Student: The target is an HPt domain-containing protein from Spirochaetota, possibly just one domain of it: MEHFDKIALIKRVKNNDSLLSKLIEIAKEDIPEDIKTLEIQFKNAEYSKMKETAHSIKGTGLNMSFDYLAEIALELEKINETEYNSIPELITSLKNEFALLLKEL

The starting binder is a nanobody, numbered sequentially along its chain: QVQLVESGGGLVQAGGSLRLSCAASGYTSDIYGMGWYRQAPGKERELVAGILRLTGITYYADSVKGRFTISRDNAKNTVYLQMNSLKPEDTAVYYCAAKSIFDDGYDYWGQGTQVTVSS

Predicted structure:
Amino acid sequence: MEHFDKIALIKRVKNNDSLLSKLIEIAKEDIPEDIKTLEIQFKNAEYSKMKETAHSIKGTGLNMSFDYLAEIALELEKINETEYNSIPELITSLKNEFALLLKEL
Amino acid sequence: QVQLVESGGGLVQAGGSLRLSCAASGYTSDIYGMGWYRQAPGKERELVAGILRLTGITYYADSVKGRFTISRDNAKNTVYLQMNSLKPEDTAVYYCAAKSIFDDGYDYWGQGTQVTVSS
Repeated sequence: MEHFDKIALIKRVKNNDSLLSKLIEIAKEDIPEDIKTLEIQFKNAEYSKMKETAHSIKGTGLNMSFDYLAEIALELEKINETEYNSIPELITSLKNEFALLLKEL
Repeated sequence: QVQLVESGGGLVQAGGSLRLSCAASGYTSDIYGMGWYRQAPGKERELVAGILRLTGITYYADSVKGRFTISRDNAKNTVYLQMNSLKPEDTAVYYCAAKSIFDDGYDYWGQGTQVTVSS
């Protein structure tokens, strides 16, 4: 199971190794901070802000070709009130996916 | 341009089981998730279960956890809802839904299939 399409990312940065390394380091810092922020916003019932944070995680995921992470973030971004009871499971999935990504970076 | 066709609804005694199917056809490449919703008379439509296309992550309404299982067959573009230990409270029209990857995209809905659980 491939959680990170490295070939797609290398292609996206046009084989620029310096840019690739910088983007990975930024993602390693930004993604876990955004996940923490998203979880706090959920616990505070700040759902509109939570969705904005999910949008940011999705954007980072798509830019880095972290397609699995981006899919989970997309669901959190689009979640409606009738689905809010599923948010804790989705946040757990987001954390687990990032942990798997770190092993491949 | 996605069509969703549900099947498997019907009348069942409490404690029984049913299996719903939803086949997707058309331009399914833009679909990132599929799921089941239900609507009982006088109530709002609510999520029952969902499954994400790429990751395969599933999630459930609290009221059905441990009794219902969503699964997929990606080769057939089909999702299933296995409903066990059915209760009269599960009586509703069950809708298959598909979610688009586009932010301003639209959800696709099936016509619904009636599930009636008699006590």

Where do they meet?

Tutor: Mainly on a helical, acidic face of the target, where Glu71, Glu75 and Glu89 lie among Tyr68, Ile72, Leu74 and Leu90, with Glu83 in an adjoining loop. The structures and changes in binding described here are all predictions, not measurements. Each candidate is compared with the parent sequence, the best design up to that point.

Student: What does Leu52Lys do, in the binder's CDR2?

Tutor: It is predicted to bind far more weakly. Leu52 rests against the target's Glu71, Ile72 and Glu75, whereas the lysine version has no reliable placement. Despite the acidic neighbours, this spot probably needs a nonpolar side chain.

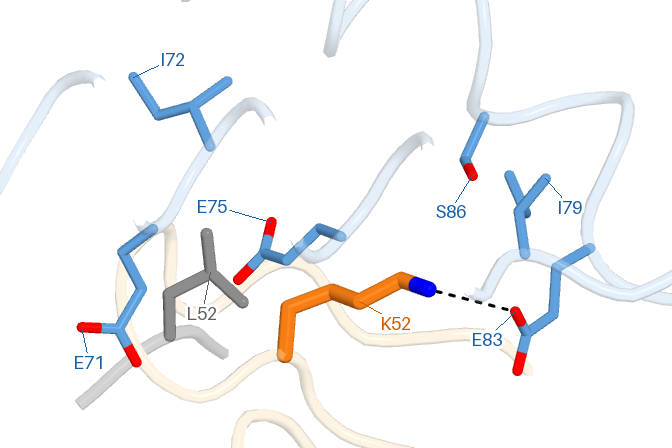
Leu52Lys near the target's Glu71, Ile72 and Glu75, with the old side chain gray, the new one orange and target residues blue. Each close-up shows one of several predicted models, with close polar atoms joined by dashes; only those that persist from model to model count as bonds in the text.

Student: And Thr55Ser, in the same loop?

Tutor: This candidate outperforms in silico and becomes the parent sequence. Serine keeps threonine's backbone and side-chain hydrogen bonds to the target's Glu71, and still touches Tyr68. Losing the methyl may let the loop settle: binder Arg53 gains a backbone hydrogen bond to Glu71, and binder Tyr59 now meets the target's Glu89.

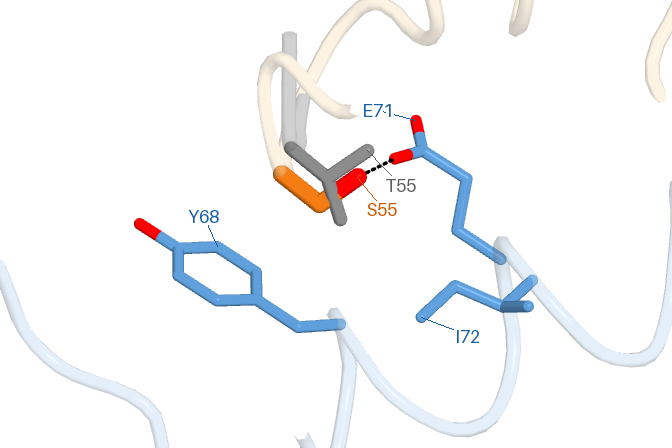
Thr55Ser beside the target's Tyr68, Glu71 and Ile72.

Student: How about Leu52Gln?

Tutor: It is predicted to destabilize the complex greatly, and no dependable pose emerges. Glutamine is neutral and about leucine's size, so charge alone is unlikely to explain lysine's result. An amide probably covers the target's Ile72 poorly.

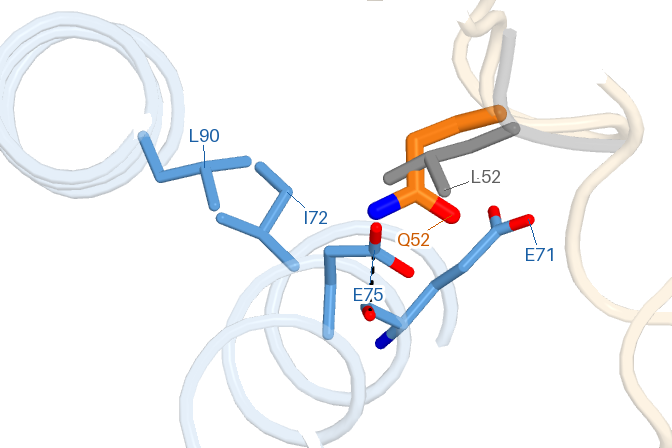
Leu52Gln with the target's Glu71, Ile72, Glu75 and Leu90.

Student: What happens with Tyr32Asp, in CDR1?

Tutor: It underperforms badly in silico. The binder's tyrosine lies against the target's Leu74, Glu75 and Lys78 and hydrogen-bonds to Glu75. Aspartate keeps only the Leu74 contact and brings negative charge near Glu71 and Glu75, so lost packing and repulsion probably both contribute.

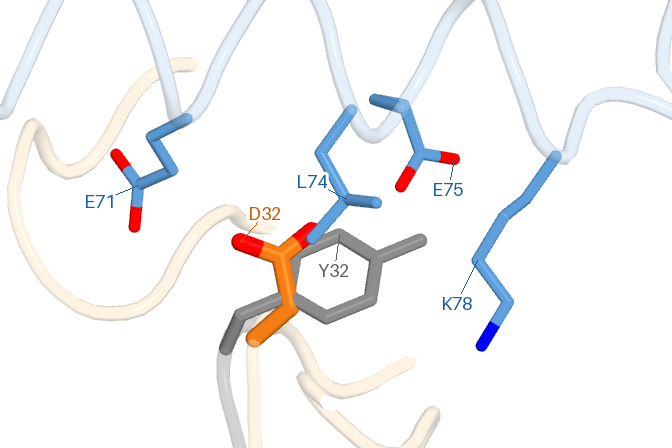
Tyr32Asp among the target's Glu71, Leu74, Glu75 and Lys78.

Student: What about Leu54Ile, in CDR2?

Tutor: Much weaker binding is predicted. Leucine touches the target's Asp67 and Tyr68; isoleucine trades Asp67 for Glu71 and keeps the backbone hydrogen bond to Glu71. Binder Asp103 also loses its salt bridge to the target's Lys58. These differences hardly explain so large a drop, though branching next to the backbone may strain the loop.

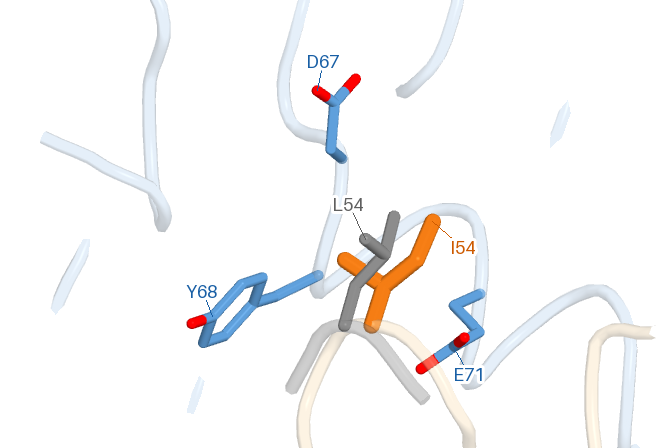
Leu54Ile beside the target's Asp67, Tyr68 and Glu71.

Student: And Arg53Leu, next door?

Tutor: It is predicted to bind more tightly, so it joins Ser55 in the parent sequence. Both residues reach the target's Glu71 only through a backbone hydrogen bond, leaving the gain unexplained by contacts. Arginine forms no salt bridge here, so its charge may offer little.

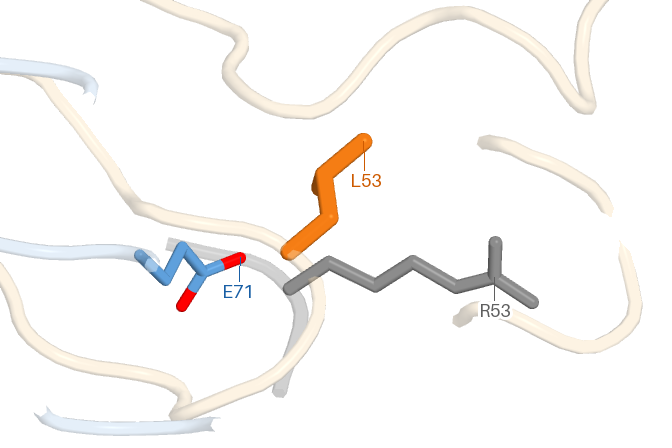
Arg53Leu near the target's Glu71.

Student: What does Ile57Val do, further along CDR2?

Tutor: This change is predicted to stabilize the complex and is carried forward. Valine touches the target's Ile72 and Ser93 just as isoleucine does. The smaller side chain may fit more comfortably, but the contacts show no clear cause.

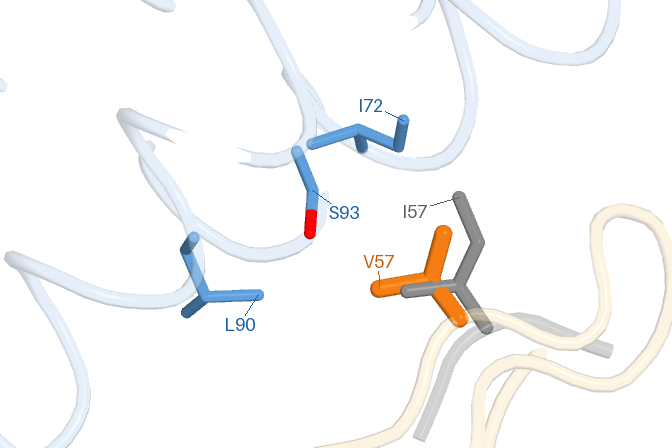
Ile57Val with the target's Ile72, Leu90 and Ser93.

Student: And Tyr59Pro, at the end of that loop?

Tutor: The candidate is predicted to bind far more weakly. Tyrosine hydrogen-bonds to the target's Glu75 and spreads across Ser86, Glu89 and Leu90, while proline touches only Glu83. The binder shifts, and its Tyr32 and Tyr37 lose their hydrogen bonds to Glu75 and Glu83, finding other partners. The ring seems to help hold the orientation.

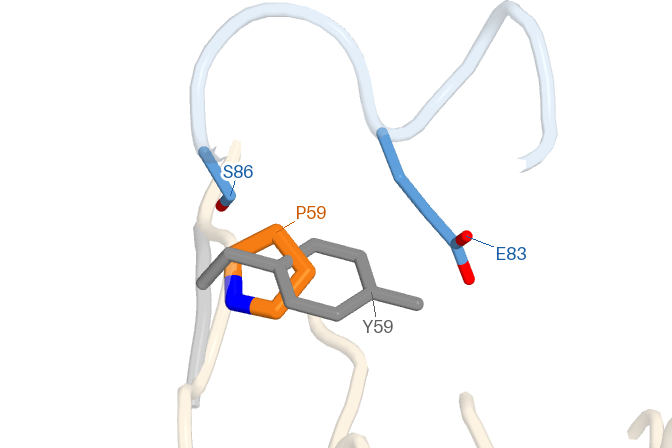
Tyr59Pro near the target's Glu83 and Ser86, with the old binder laid onto the new pose.

Student: How does Leu52Pro fare?

Tutor: It underperforms by a wide margin in silico, without a trustworthy pose. Proline is nonpolar, but it probably lacks leucine's reach toward the target's Ile72 and may distort the binder's backbone.

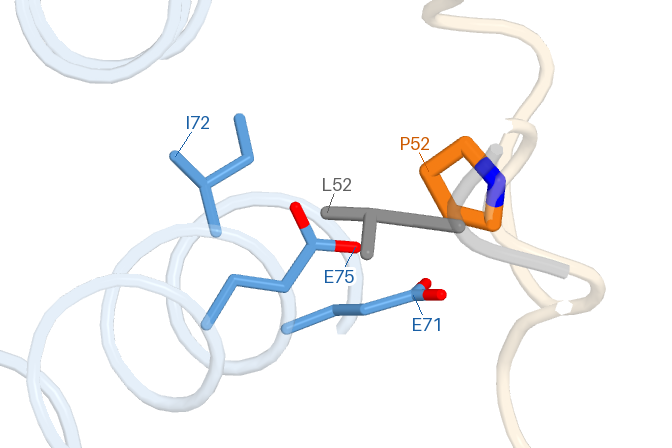
Leu52Pro facing the target's Glu71, Ile72 and Glu75.

Student: What about Tyr32Phe?

Tutor: It is predicted to bind about as tightly, and the parent sequence keeps tyrosine. Phenylalanine loses the hydrogen bond to the target's Glu75 but still covers Leu74, Glu75 and Lys78. That suggests the ring matters more than the hydroxyl.

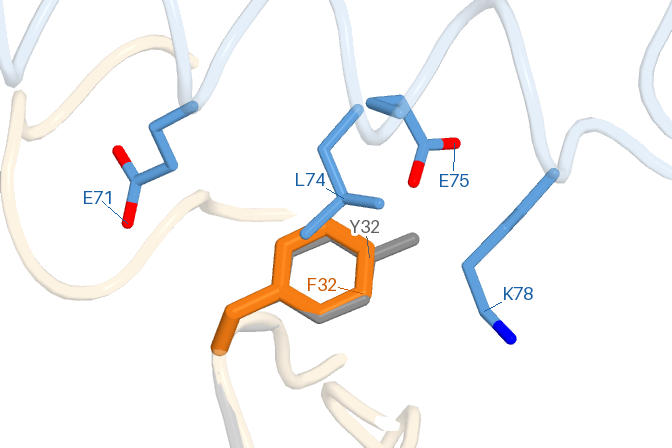
Tyr32Phe against the target's Leu74, Glu75 and Lys78.

Student: And Phe102Met, in CDR3?

Tutor: It performs about the same in silico and is not adopted. Phenylalanine's link to the target's Lys78 is a backbone hydrogen bond, and methionine merely grazes that residue. Neither side chain appears to contribute much.

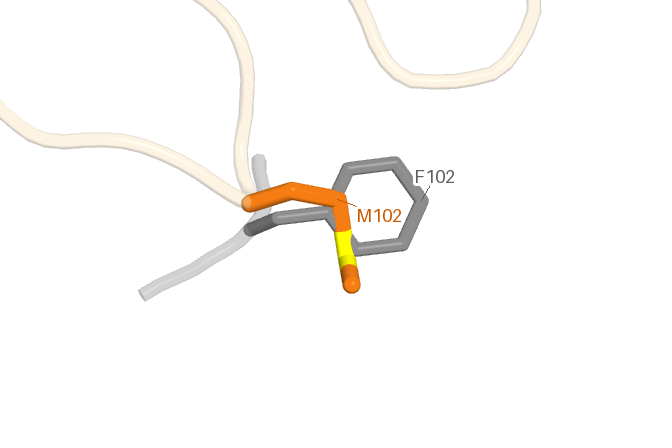
Phe102Met, with no target residue close enough to be drawn.

Student: What comes of Val57Arg?

Tutor: A large destabilization of the complex is predicted. Arginine retains the target's Ile72, gives up Ser93 and forms a salt bridge with Glu97. That pairing apparently cannot pay for placing a long, charged side chain where a compact, nonpolar one fits.

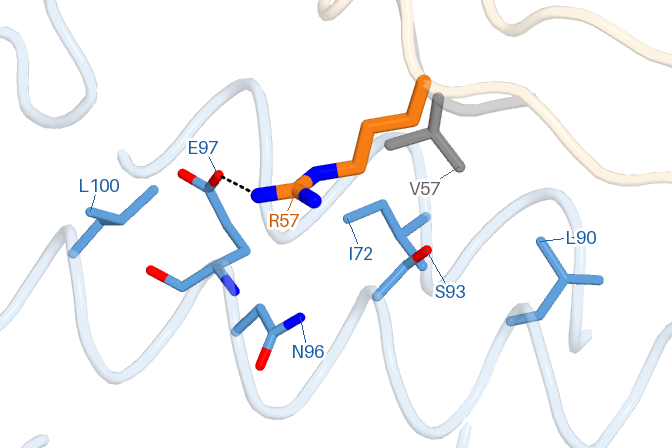
Val57Arg near the target's Ile72, Ser93 and Glu97.

Student: And Ser55Leu?

Tutor: It is predicted to bind much more weakly. Leucine keeps the target's Tyr68 and the backbone hydrogen bond to Glu71, and adds Met1, but it cannot supply serine's side-chain hydrogen bond to Glu71. Since threonine also has a hydroxyl, the series suggests this position wants a small hydrogen-bond donor.

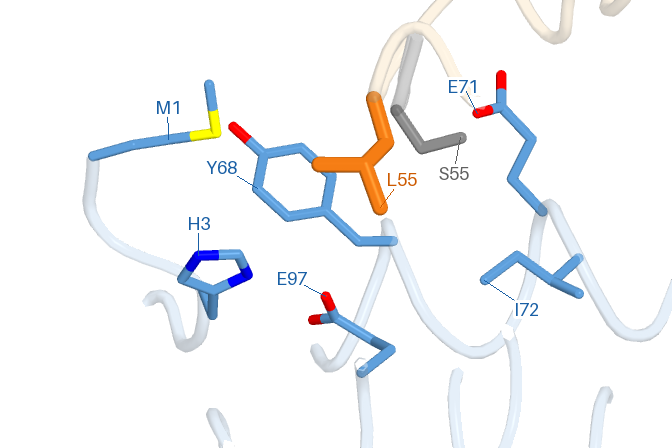
Ser55Leu with the target's Met1, Tyr68 and Glu71.

Student: What does Leu54Phe do?

Tutor: It falls far short of the parent sequence in silico. The ring touches the target's Met1, Tyr68, Glu71 and Ile72, but leaves Asp67, and the backbone hydrogen bond moves from Glu71 to Glu75. In the shifted pose, binder Tyr32 and Tyr37 lose their hydrogen bonds to Glu75 and Glu83. Together with isoleucine, this points to a need for leucine's particular shape.

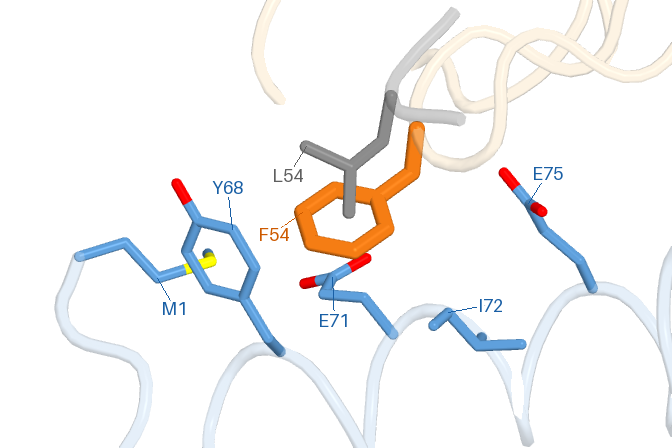
Leu54Phe near the target's Tyr68, Glu71, Ile72 and Glu75, with the old binder laid onto the new pose.

Student: How about Tyr32Met?

Tutor: Weaker binding is predicted, though the drop is milder than with aspartate. Methionine still meets the target's Leu74, Glu75 and Lys78, without the hydrogen bond. However, the binder moves, and its framework residues Tyr37 and Leu47 leave Glu83. Phenylalanine lacks that hydrogen bond too, so the missing rigid ring is the likelier cause.

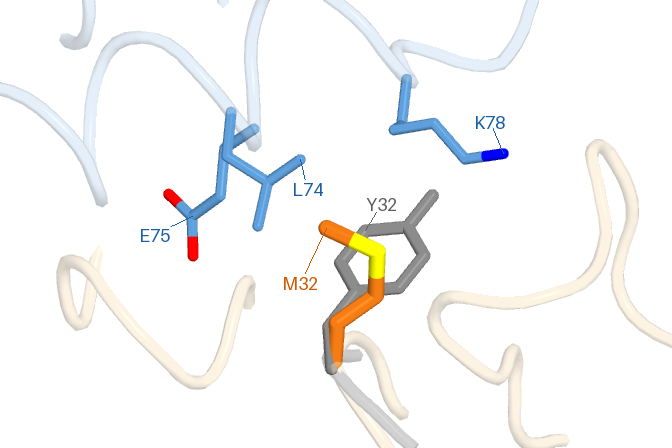
Tyr32Met beside the target's Leu74, Glu75 and Lys78, with the old binder laid onto the new pose.

Student: And Tyr59Glu?

Tutor: It is predicted to destabilize the complex severely, and the binder's position becomes uncertain. The ring that covers the target's Leu90 is gone, and a carboxylate in its place would probably be repelled by Glu75 and Glu89.

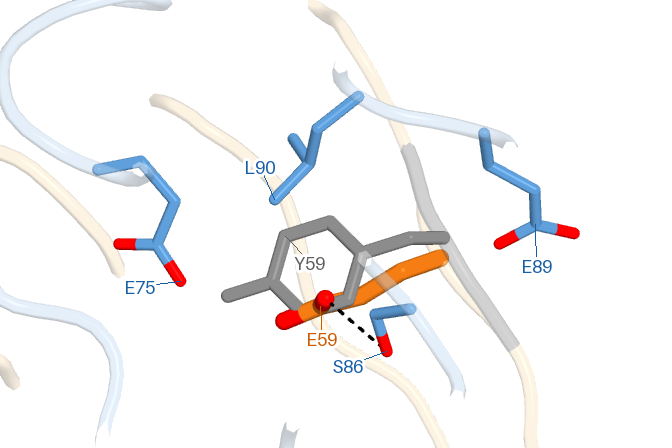
Tyr59Glu with the target's Glu75, Ser86, Glu89 and Leu90.

Student: What happens with Asp103Gln, in CDR3?

Tutor: Predicted binding is essentially unchanged, so aspartate stays. In this parent sequence it only brushes the target's Lys78, as does glutamine, which suggests a peripheral position. Binder Leu53 loses its backbone hydrogen bond to Glu71 at no evident cost.

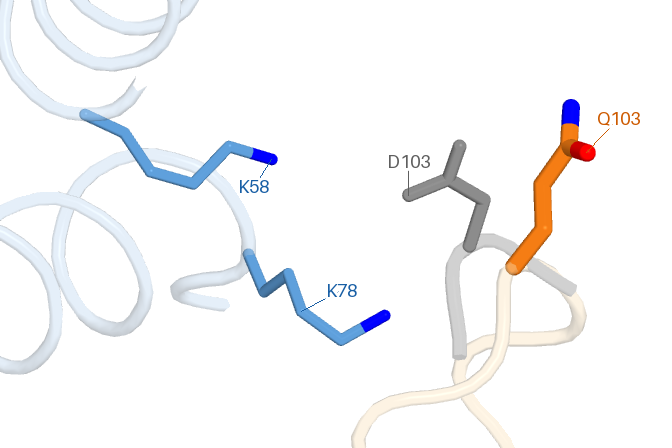
Asp103Gln near the target's Lys58 and Lys78.

Student: What about Leu52Phe?

Tutor: It underperforms heavily in silico. The ring leaves the target's Glu71 and Ile72, keeps Glu75 and reaches Ile79, Glu83 and Leu90. The binder slides, breaking its hydrogen bonds from Tyr32 to Glu75 and from Tyr37 to Glu83. Phenylalanine seems too bulky for leucine's place.

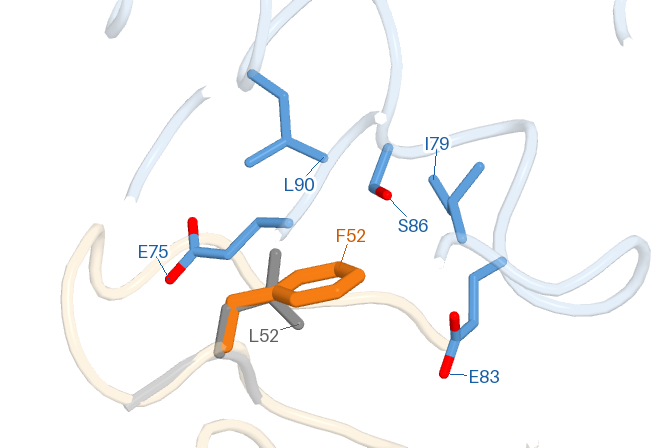
Leu52Phe among the target's Glu75, Ile79, Glu83 and Leu90, with the old binder laid onto the new pose.

Student: And Leu52Tyr?

Tutor: This candidate is predicted to bind far more weakly. Tyrosine touches the target's Glu75 and Leu90 and hydrogen-bonds to Glu83, but abandons Glu71 and Ile72. The pose shifts, and binder Tyr32 and Tyr37 lose the same hydrogen bonds as with phenylalanine. Across all the substitutions, position 52 appears to need both leucine's nonpolar character and its shape.

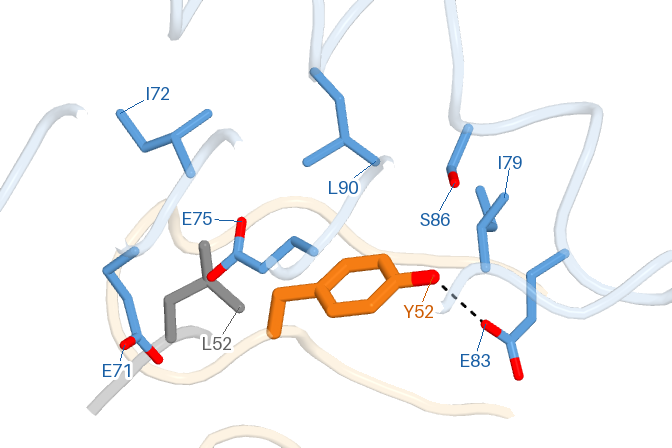
Leu52Tyr with the target's Ile72, Glu75, Glu83 and Leu90.

Student: Which design comes out best overall?

Tutor: The one carrying Arg53Leu, Thr55Ser and Ile57Val, all in CDR2. It has a confidently modelled interface and is predicted to bind far more tightly than the starting nanobody: QVQLVESGGGLVQAGGSLRLSCAASGYTSDIYGMGWYRQAPGKERELVAGILLLSGVTYYADSVKGRFTISRDNAKNTVYLQMNSLKPEDTAVYYCAAKSIFDDGYDYWGQGTQVTVSS

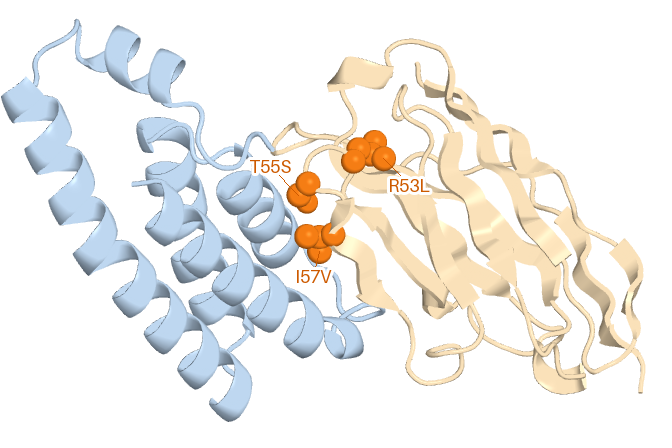
The whole final complex, with the target pale blue, the binder pale orange and the side chains that differ from the start as orange spheres.

Student: So what does this target want from a binder?

Tutor: The predictions favor a closely fitted CDR2 flanked by aromatic rings. On the binder, that means Leu52 against the target's Ile72, Leu54 against Asp67 and Tyr68, a small hydroxyl at 55 for Glu71, and a compact nonpolar residue at 57. Leucine is preferred to arginine at 53, although the contact there is through the backbone. Position 32 takes tyrosine or phenylalanine over Leu74 and Lys78, while Tyr59 spans Glu75 to Leu90.

The modelled interface also uses binder Tyr37 and Leu47 at Glu83, Lys99 at Glu75 and Glu83, and Lys65 at Glu89, though no candidate changes them. Positions 102 and 103 look more tolerant.

The predictions argue against acidic residues at 32 or 59, proline at 52 or 59, polar residues at 52, and extra bulk at 52, 54, 55 or 57. Even on this acidic surface, they favor a side chain that fits over added positive charge at 52 or 57.